Scientist: The helical face of this YlbF family regulator from Anaerostipes sp. 992a mixes acidic side chains with aromatic and aliphatic ones. How does an antibody Fv cover the greasy parts without stranding the charges?

The target is: MTHRLIDSIKQSDYYRDYQECLKALKKKKDVYERFNQFRRQYYALTKDGQENFSEIEKLQQEYHALLVDTDVVEFMDAEDKVCAVMKDMYDTIAEGLEFDMDFMEG

The starting heavy and light chains, each numbered sequentially, are: VH: QVQLVQSGAEVKKPGASVKVSCKASGYTEFTRYDNWVRQAPGQGLEWMGNIRGSSGLTNYNEKFKNRVTMTRDTSTSTVYMELSSLRSEDTAVYYCARTVLLALYYWGQGTLVTVSS VL: DIVMTQSPDSLAVSLGERATINCKSSQSFFEGYRANFGLTWYQQKPGQPPKLLIYWVSYPASGVPDRFSGSGSGTDFTLTISSLQAEDVAVYYCQNNRGFIATFGGGTKVEIK

Here is the predicted structure of the unmutated complex.
Amino acid sequence: MTHRLIDSIKQSDYYRDYQECLKALKKKKDVYERFNQFRRQYYALTKDGQENFSEIEKLQQEYHALLVDTDVVEFMDAEDKVCAVMKDMYDTIAEGLEFDMDFMEG
Amino acid sequence: QVQLVQSGAEVKKPGASVKVSCKASGYTEFTRYDNWVRQAPGQGLEWMGNIRGSSGLTNYNEKFKNRVTMTRDTSTSTVYMELSSLRSEDTAVYYCARTVLLALYYWGQGTLVTVSS
Amino acid sequence: DIVMTQSPDSLAVSLGERATINCKSSQSFFEGYRANFGLTWYQQKPGQPPKLLIYWVSYPASGVPDRFSGSGSGTDFTLTISSLQAEDVAVYYCQNNRGFIATFGGGTKVEIK
């Protein structure tokens, strides 16, 4: 069951698009490394659930020239689509399994 | 610099289909999302969906997904939007717009589609 | 689905005065490191297609006069025209754009008082 789902995702147009964009981005080694620096700093600001809006905005402004790079933008667009599809599938599975979520009400 | 040029106005009867074209000039490259946005007379903007030029990946607003088809022709730098089972409520100006930096940066001139008996 | 709500529906402002337009999303679109990047403002004059004003909350598009500025975070966003000019009479739209999906606000009509 699980690998049928994985195979379906891997055959999708949105996953193929993601892989093609990632390949193009990786050809720009310095851009890809700087993008990973940005991503690590972003996750450091958000890892404990804090909403550090001011600090995130500062980070985004610092990396603006990177974040408008064509291959970075194309990759981020493609990645966002894959992540949205995966989140939707996760939520659908969780609802179907009827996990106990009573702790979220207190 | 990109220009988006759309096909001309159309008059349709209820139940028919309409296919609007949007041709990009100034570039031959098709790597971004091209969007369709409609605006009924005196109303706001309504996003209908988009198509990614390089892959043909489509994303449709759920409201339209059973009636809309978006396609592209990479050899002519043209995208198409076809809306079927037309109703009077589909009377609107239909815009194509190209995404750059998560913004609809380039807009076509609009195509008026009138649905009347 | 995210709903984008603009206020006010219409606004009358004297020439040279400040105009302020608000946009509120029904939920935050902070997902990943592109949070708020899709918050966009458009200007539409009568008989014309919309024109991009502000992208990524606060970045002016090419050729946009300095009197236009955007701000906000989370679910609350603002477009400000610091000194209204006659040519600024238009309908203004906010948008949440995530690339694969987009939602417009209802629009705000700006007029000269």

Colleague: Every structure and binding change here is a computational prediction, not an observation.

Scientist: Take light-chain Y55R and F100Q. Y55 grazes target H64, and F100 rests against target D80, K81 and A84.

Colleague: Predicted binding is far weaker than at the start. No reliable bound arrangement emerges, so contacts cannot say which aromatic ring is missed.

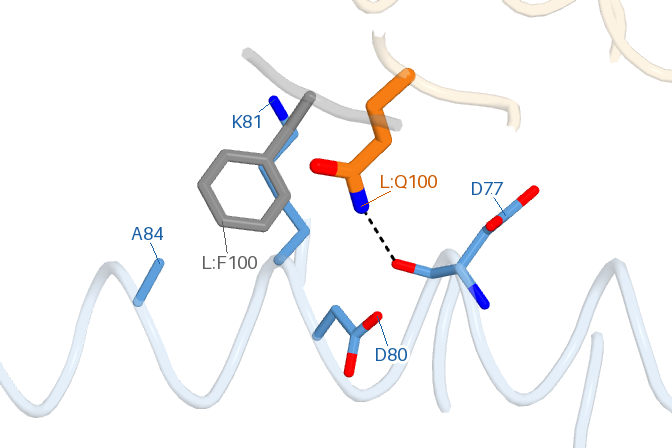
Light-chain F100Q near target D77, D80, K81 and A84, with the old side chain gray, the new one orange and target residues blue. Only one of the repeated predictions is pictured each time, with dashes for its possible hydrogen bonds; only those that persist from model to model count as bonds in the text.

Scientist: What about light-chain A35P and F37L? A35 brushes target Q60, while F37 lies against Q60 and L67.

Colleague: This design is predicted to bind worse. P35 meets target Y42 and Q60, but L37 reaches only Q60. Leucine may be too short to cover L67, though proline could also strain the loop.

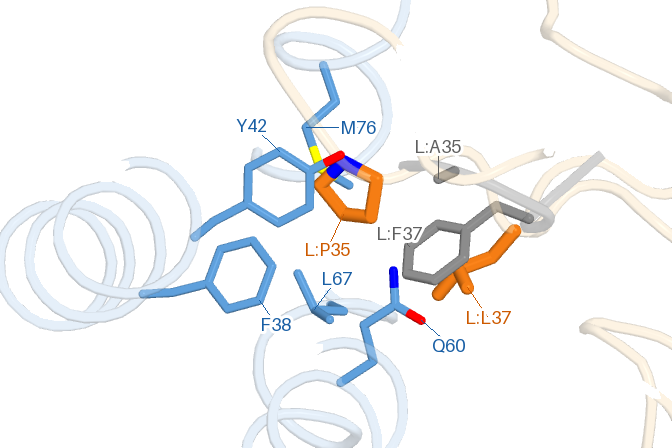
Light-chain A35P and F37L with target F38, Y42, Q60, L67 and M76.

Scientist: And light-chain G32R with F100Y? The G32 backbone hydrogen-bonds to target Y42, and F100 sits against D80, K81 and A84.

Colleague: The predicted effect is negative. R32 keeps that bond and forms a salt bridge with target E79, while Y100 keeps its neighbors and adds a backbone hydrogen bond to D77. Heavy-chain T31 loses its bond to target E74, but the contacts don't really explain the decline.

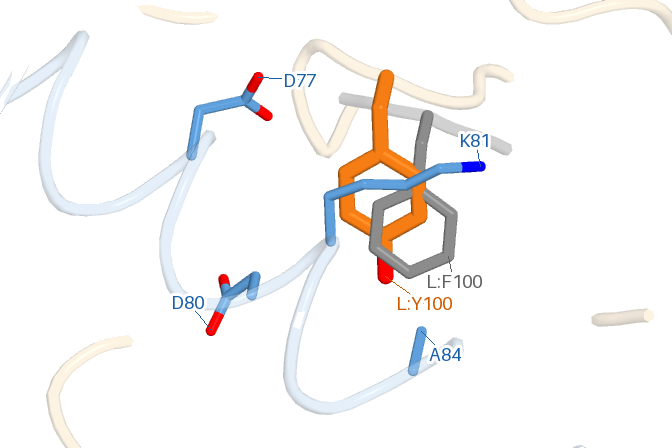
Light-chain F100Y beside target D77, D80, K81 and A84.

Scientist: Consider heavy-chain T31E with light-chain Y33F and Y59T. T31 hydrogen-bonds to target E74, and Y59 touches H64. Y33 nestles among target F35, F38, R39, Y42 and M76, bonding to E79 and, through its backbone, Q60.

Colleague: It is expected to be a weaker binder. F33 only skims target Y42 and E79, T59 loses contact, and E31 just reaches E74, a like charge. The tyrosine hydroxyl may hold the ring in its pocket, but any of these changes could contribute.

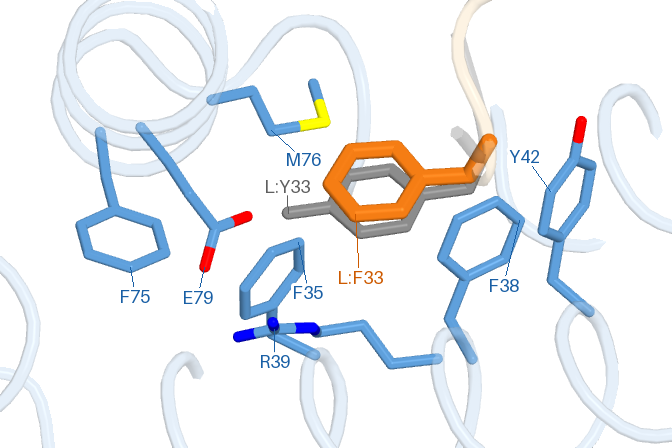
Light-chain Y33F with target F35, F38, R39, Y42, F75, M76 and E79.

Scientist: Suppose light-chain Y33F, in that same pocket, comes with heavy-chain T31A at the target E74 contact?

Colleague: Again, predicted binding is weaker. A31 has no lasting contact, F33 keeps only target R39, and light-chain G32 loses its bond to Y42. Both phenylalanine designs lose most pocket contacts, which suggests the hydroxyl anchors the loop, although neither isolates it.

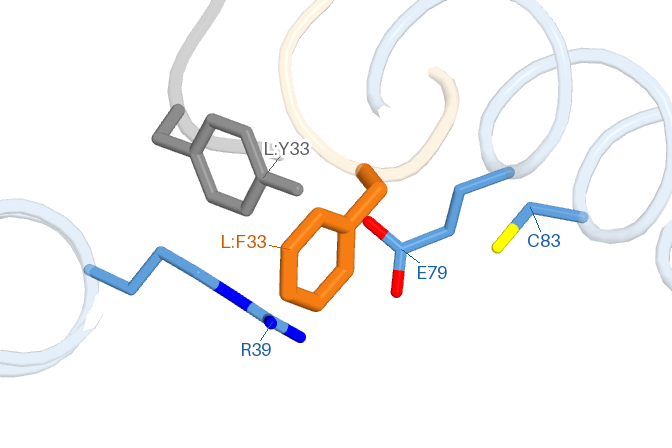
Light-chain Y33F near target R39, E79 and C83, with the old binder laid onto the new pose.

Scientist: How about heavy-chain R52L with light-chain W56I and Y59R? R52 forms salt bridges with target D17 and E74. W56 covers target H64, L67 and V68, and Y59 touches H64.

Colleague: The predicted effect is strongly negative, with no dependable docking. Leucine cannot pair with acids and isoleucine offers less surface than tryptophan, so several anchors probably go at once.

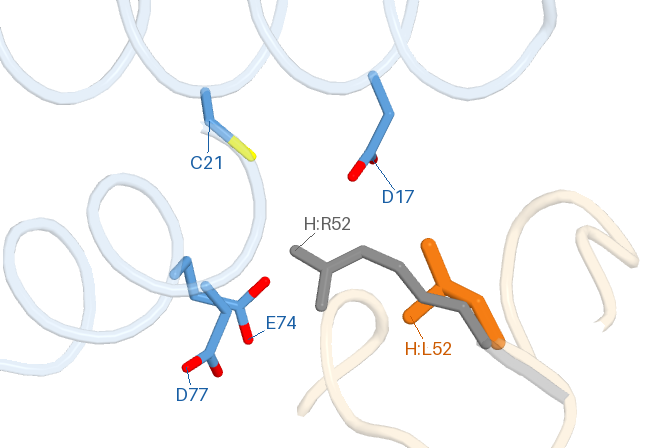
Heavy-chain R52L near target D17, C21, E74 and D77, with the variant laid onto the earlier design's pose.

Scientist: Now light-chain F30V, F37E and F100Y. F30 touches target F53, F37 meets Q60 and L67, and F100 meets D80, K81 and A84.

Colleague: The design is predicted to bind far worse. V30 still reaches target F53. Y100 bonds to the backbone of D77 and K81 but nestles only against K81, and E37 loses contact. A carboxylate probably suits the greasy L67 patch poorly, though it isn't tested alone.

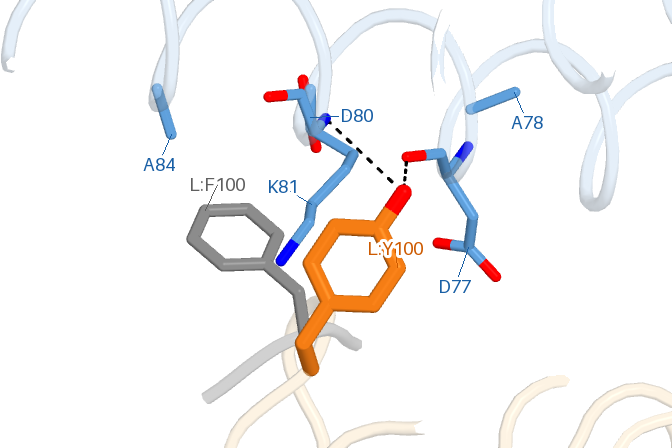
Light-chain F100Y with target D77, A78, D80, K81 and A84.

Scientist: What of heavy-chain L57D and L101W with light-chain Y55N? L57 lies against target D13 and Y14, L101 against V68, and Y55 grazes H64.

Colleague: Expect a much weaker binder. The complex has no trustworthy geometry, so reasons are guesses: aspartate may repel target D13, and tryptophan may crowd V68.

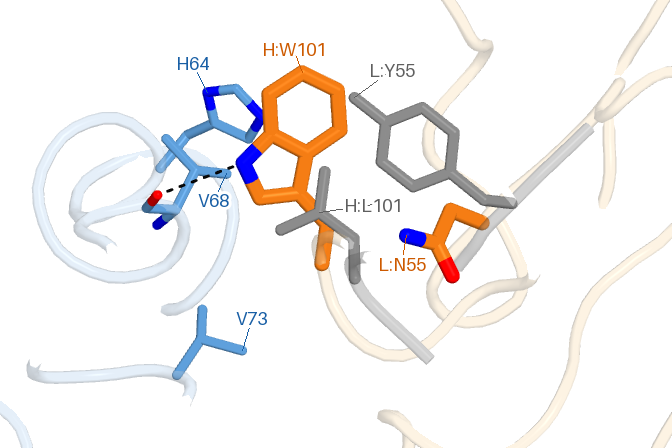
Heavy-chain L101W and light-chain Y55N near target H64, V68 and V73.

Scientist: Take heavy-chain L57I, at target D13 and Y14, with light-chain R34L. R34 rests on target M76 and forms salt bridges with D77 and D80.

Colleague: Predicted binding is stronger, and this replaces the start as the best design so far. I57 adds target D17, and L34 lies against M76 and D80. Heavy-chain Y33 now touches target K81, and heavy-chain N59 switches its bond from K81 to Y14. Nonpolar fit may outweigh salt bridges that are costly to desolvate, but neither change is isolated.

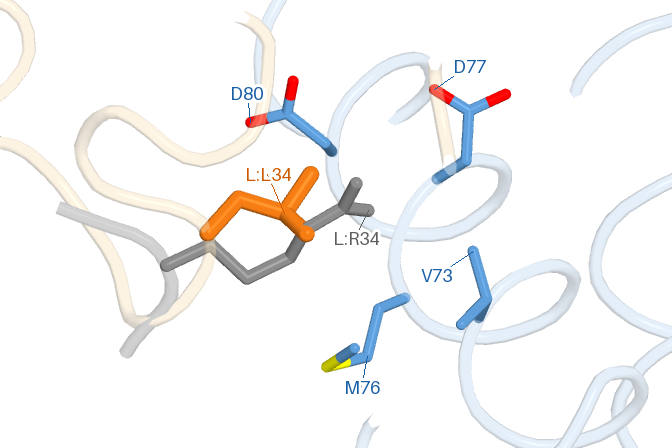
Light-chain R34L with target V73, M76, D77 and D80.

Scientist: On that background, what about heavy-chain Y33L with light-chain Y55H and Y59W? Y33 touches target K81, Y55 brushes H64 and V68, and Y59 meets H64.

Colleague: The predicted effect is large and negative. W59 keeps target H64, but L33 and H55 lose contact, and the binder shifts, losing heavy-chain contacts with target Y14. The original rings may help set the binding orientation.

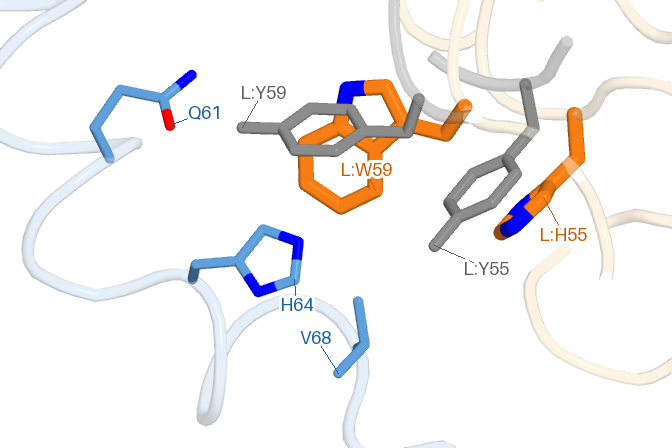
Light-chain Y59W and Y55H near target Q61, H64 and V68.

Scientist: And heavy-chain I57N, N59L and L101F? I57 covers target D13, Y14 and D17, N59 bonds to Y14, and L101 touches V68.

Colleague: This is predicted to bind much worse. N57 keeps target D13 and bonds to D17 but leaves Y14, which L59 hardly reaches. F101 retains V68. Swapping the polar and nonpolar roles around Y14 is a plausible cause.

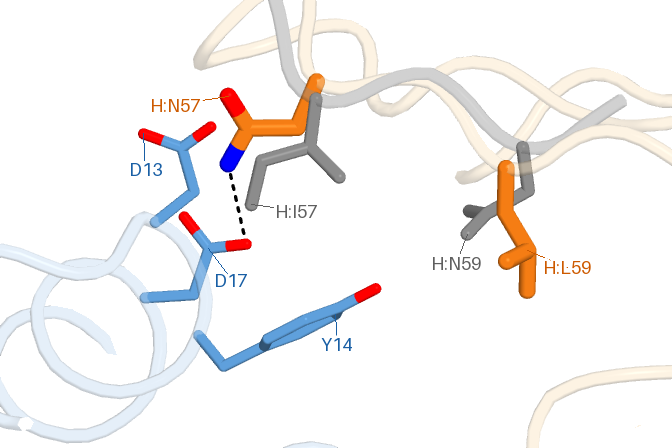
Heavy-chain I57N and N59L with target D13, Y14 and D17.

Scientist: Consider light-chain L34D, Y59W and R98I. L34 meets target M76 and D80, Y59 touches H64, and R98 forms a salt bridge with D80.

Colleague: Predicted binding is weaker. W59 spreads over target Q60, Q61 and H64, but I98 loses contact and D34 sits near D80. Replacing that acid's positive partner while bringing in a like charge probably outweighs the extra surface.

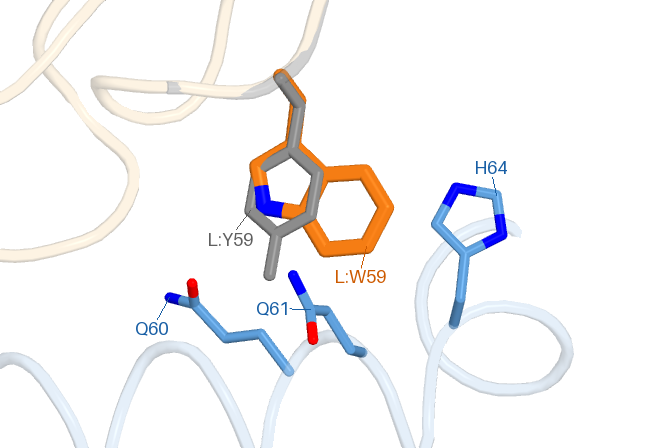
Light-chain Y59W near target Q60, Q61 and H64, with the old binder laid onto the new pose.

Scientist: What about heavy-chain Y33W with light-chain S58K and F100L? Y33 touches target K81, S58 has no regular partner, and F100 now meets target Y14, K81, A84 and V85.

Colleague: It is expected to be a stronger binder, so these changes carry into the best design so far. K58 forms a salt bridge with target E57, while W33 and L100 keep their predecessors' contacts. Heavy-chain L102 also gains target V73, and light-chain F37 gains M76. The new charge pair is a plausible contributor, but the credit can't be divided.

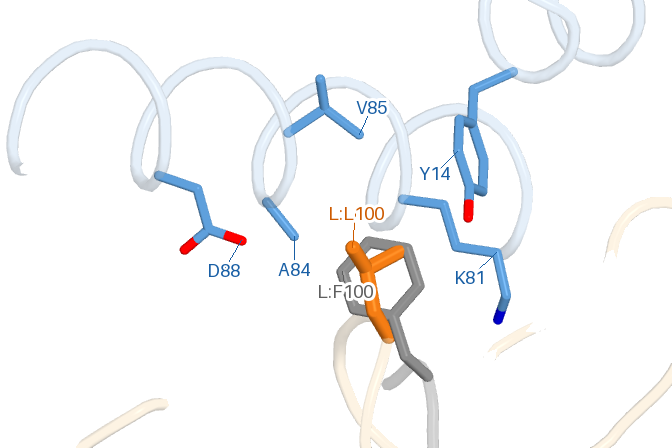
Light-chain F100L with target Y14, K81, A84, V85 and D88.

Scientist: Now heavy-chain T31K and light-chain G99P. T31 has no stable contact at this point, and the G99 backbone bonds to target D80 and K81.

Colleague: Predicted binding is about the same, so neither is kept. K31 pairs with target D71, and P99 lies against D80, K81 and A84, retaining only the K81 bond. Small losses at target D17, Y14 and M76 may offset the gains.

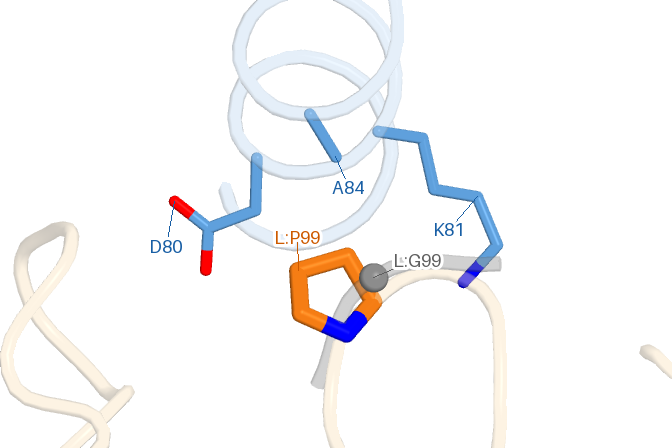
Light-chain G99P beside target D80, K81 and A84.

Scientist: And heavy-chain T31K with light-chain G38R? Neither old residue holds a lasting contact.

Colleague: The predicted effect is neutral, and the best design so far stays. R38 forms a salt bridge with target D80, though light-chain R98 loses its close fit there. K31 only skims target E20, C21, A24 and E74. D80 already has a partner, so another may add little.

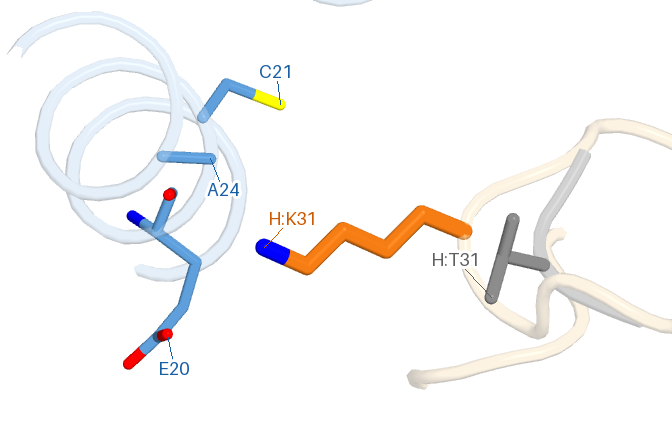
Heavy-chain T31K near target E20, C21 and A24.

Scientist: Which design is best overall?

Colleague: The one with heavy-chain Y33W and L57I and light-chain R34L, S58K and F100L. It is predicted to bind far better than the start, with a confidently modelled interface.

Its sequences are: VH: QVQLVQSGAEVKKPGASVKVSCKASGYTEFTRWDNWVRQAPGQGLEWMGNIRGSSGITNYNEKFKNRVTMTRDTSTSTVYMELSSLRSEDTAVYYCARTVLLALYYWGQGTLVTVSS VL: DIVMTQSPDSLAVSLGERATINCKSSQSFFEGYLANFGLTWYQQKPGQPPKLLIYWVKYPASGVPDRFSGSGSGTDFTLTISSLQAEDVAVYYCQNNRGLIATFGGGTKVEIK

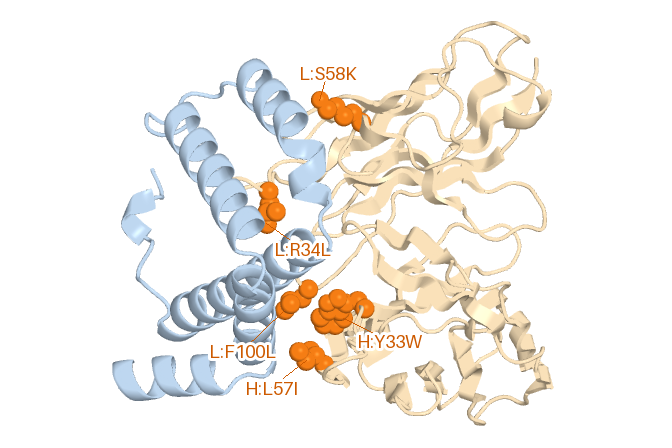
The whole final complex, with the target pale blue, the binder pale orange and side chains that differ from the start as orange spheres.

Scientist: So what does this target want?

Colleague: The predictions favor light-chain Y33 in the pocket around target F35, F38 and Y42, hydrogen-bonded to E79. They favor aromatic light-chain F37 and W56 over target L67 and its neighbors, and heavy-chain W33 against target K81. Aliphatic side chains suit light-chain 34 at target M76, light-chain 100 at A84 and V85, and heavy-chain 57 at Y14, with N59 bonding alongside.

Positive charges are favored at particular acids: heavy-chain R32 at target E74, heavy-chain R52 at D17 and E74, light-chain K58 at E57, and light-chain R98 at D80. Further salt bridges bring no reliable predicted gain.

The predictions argue against acids at light-chain 34 and 37 or heavy-chain 57, against dropping the light-chain Y33 hydroxyl, and against stripping several aromatic contacts together. Since every design combines changes, each single-position preference remains an inference.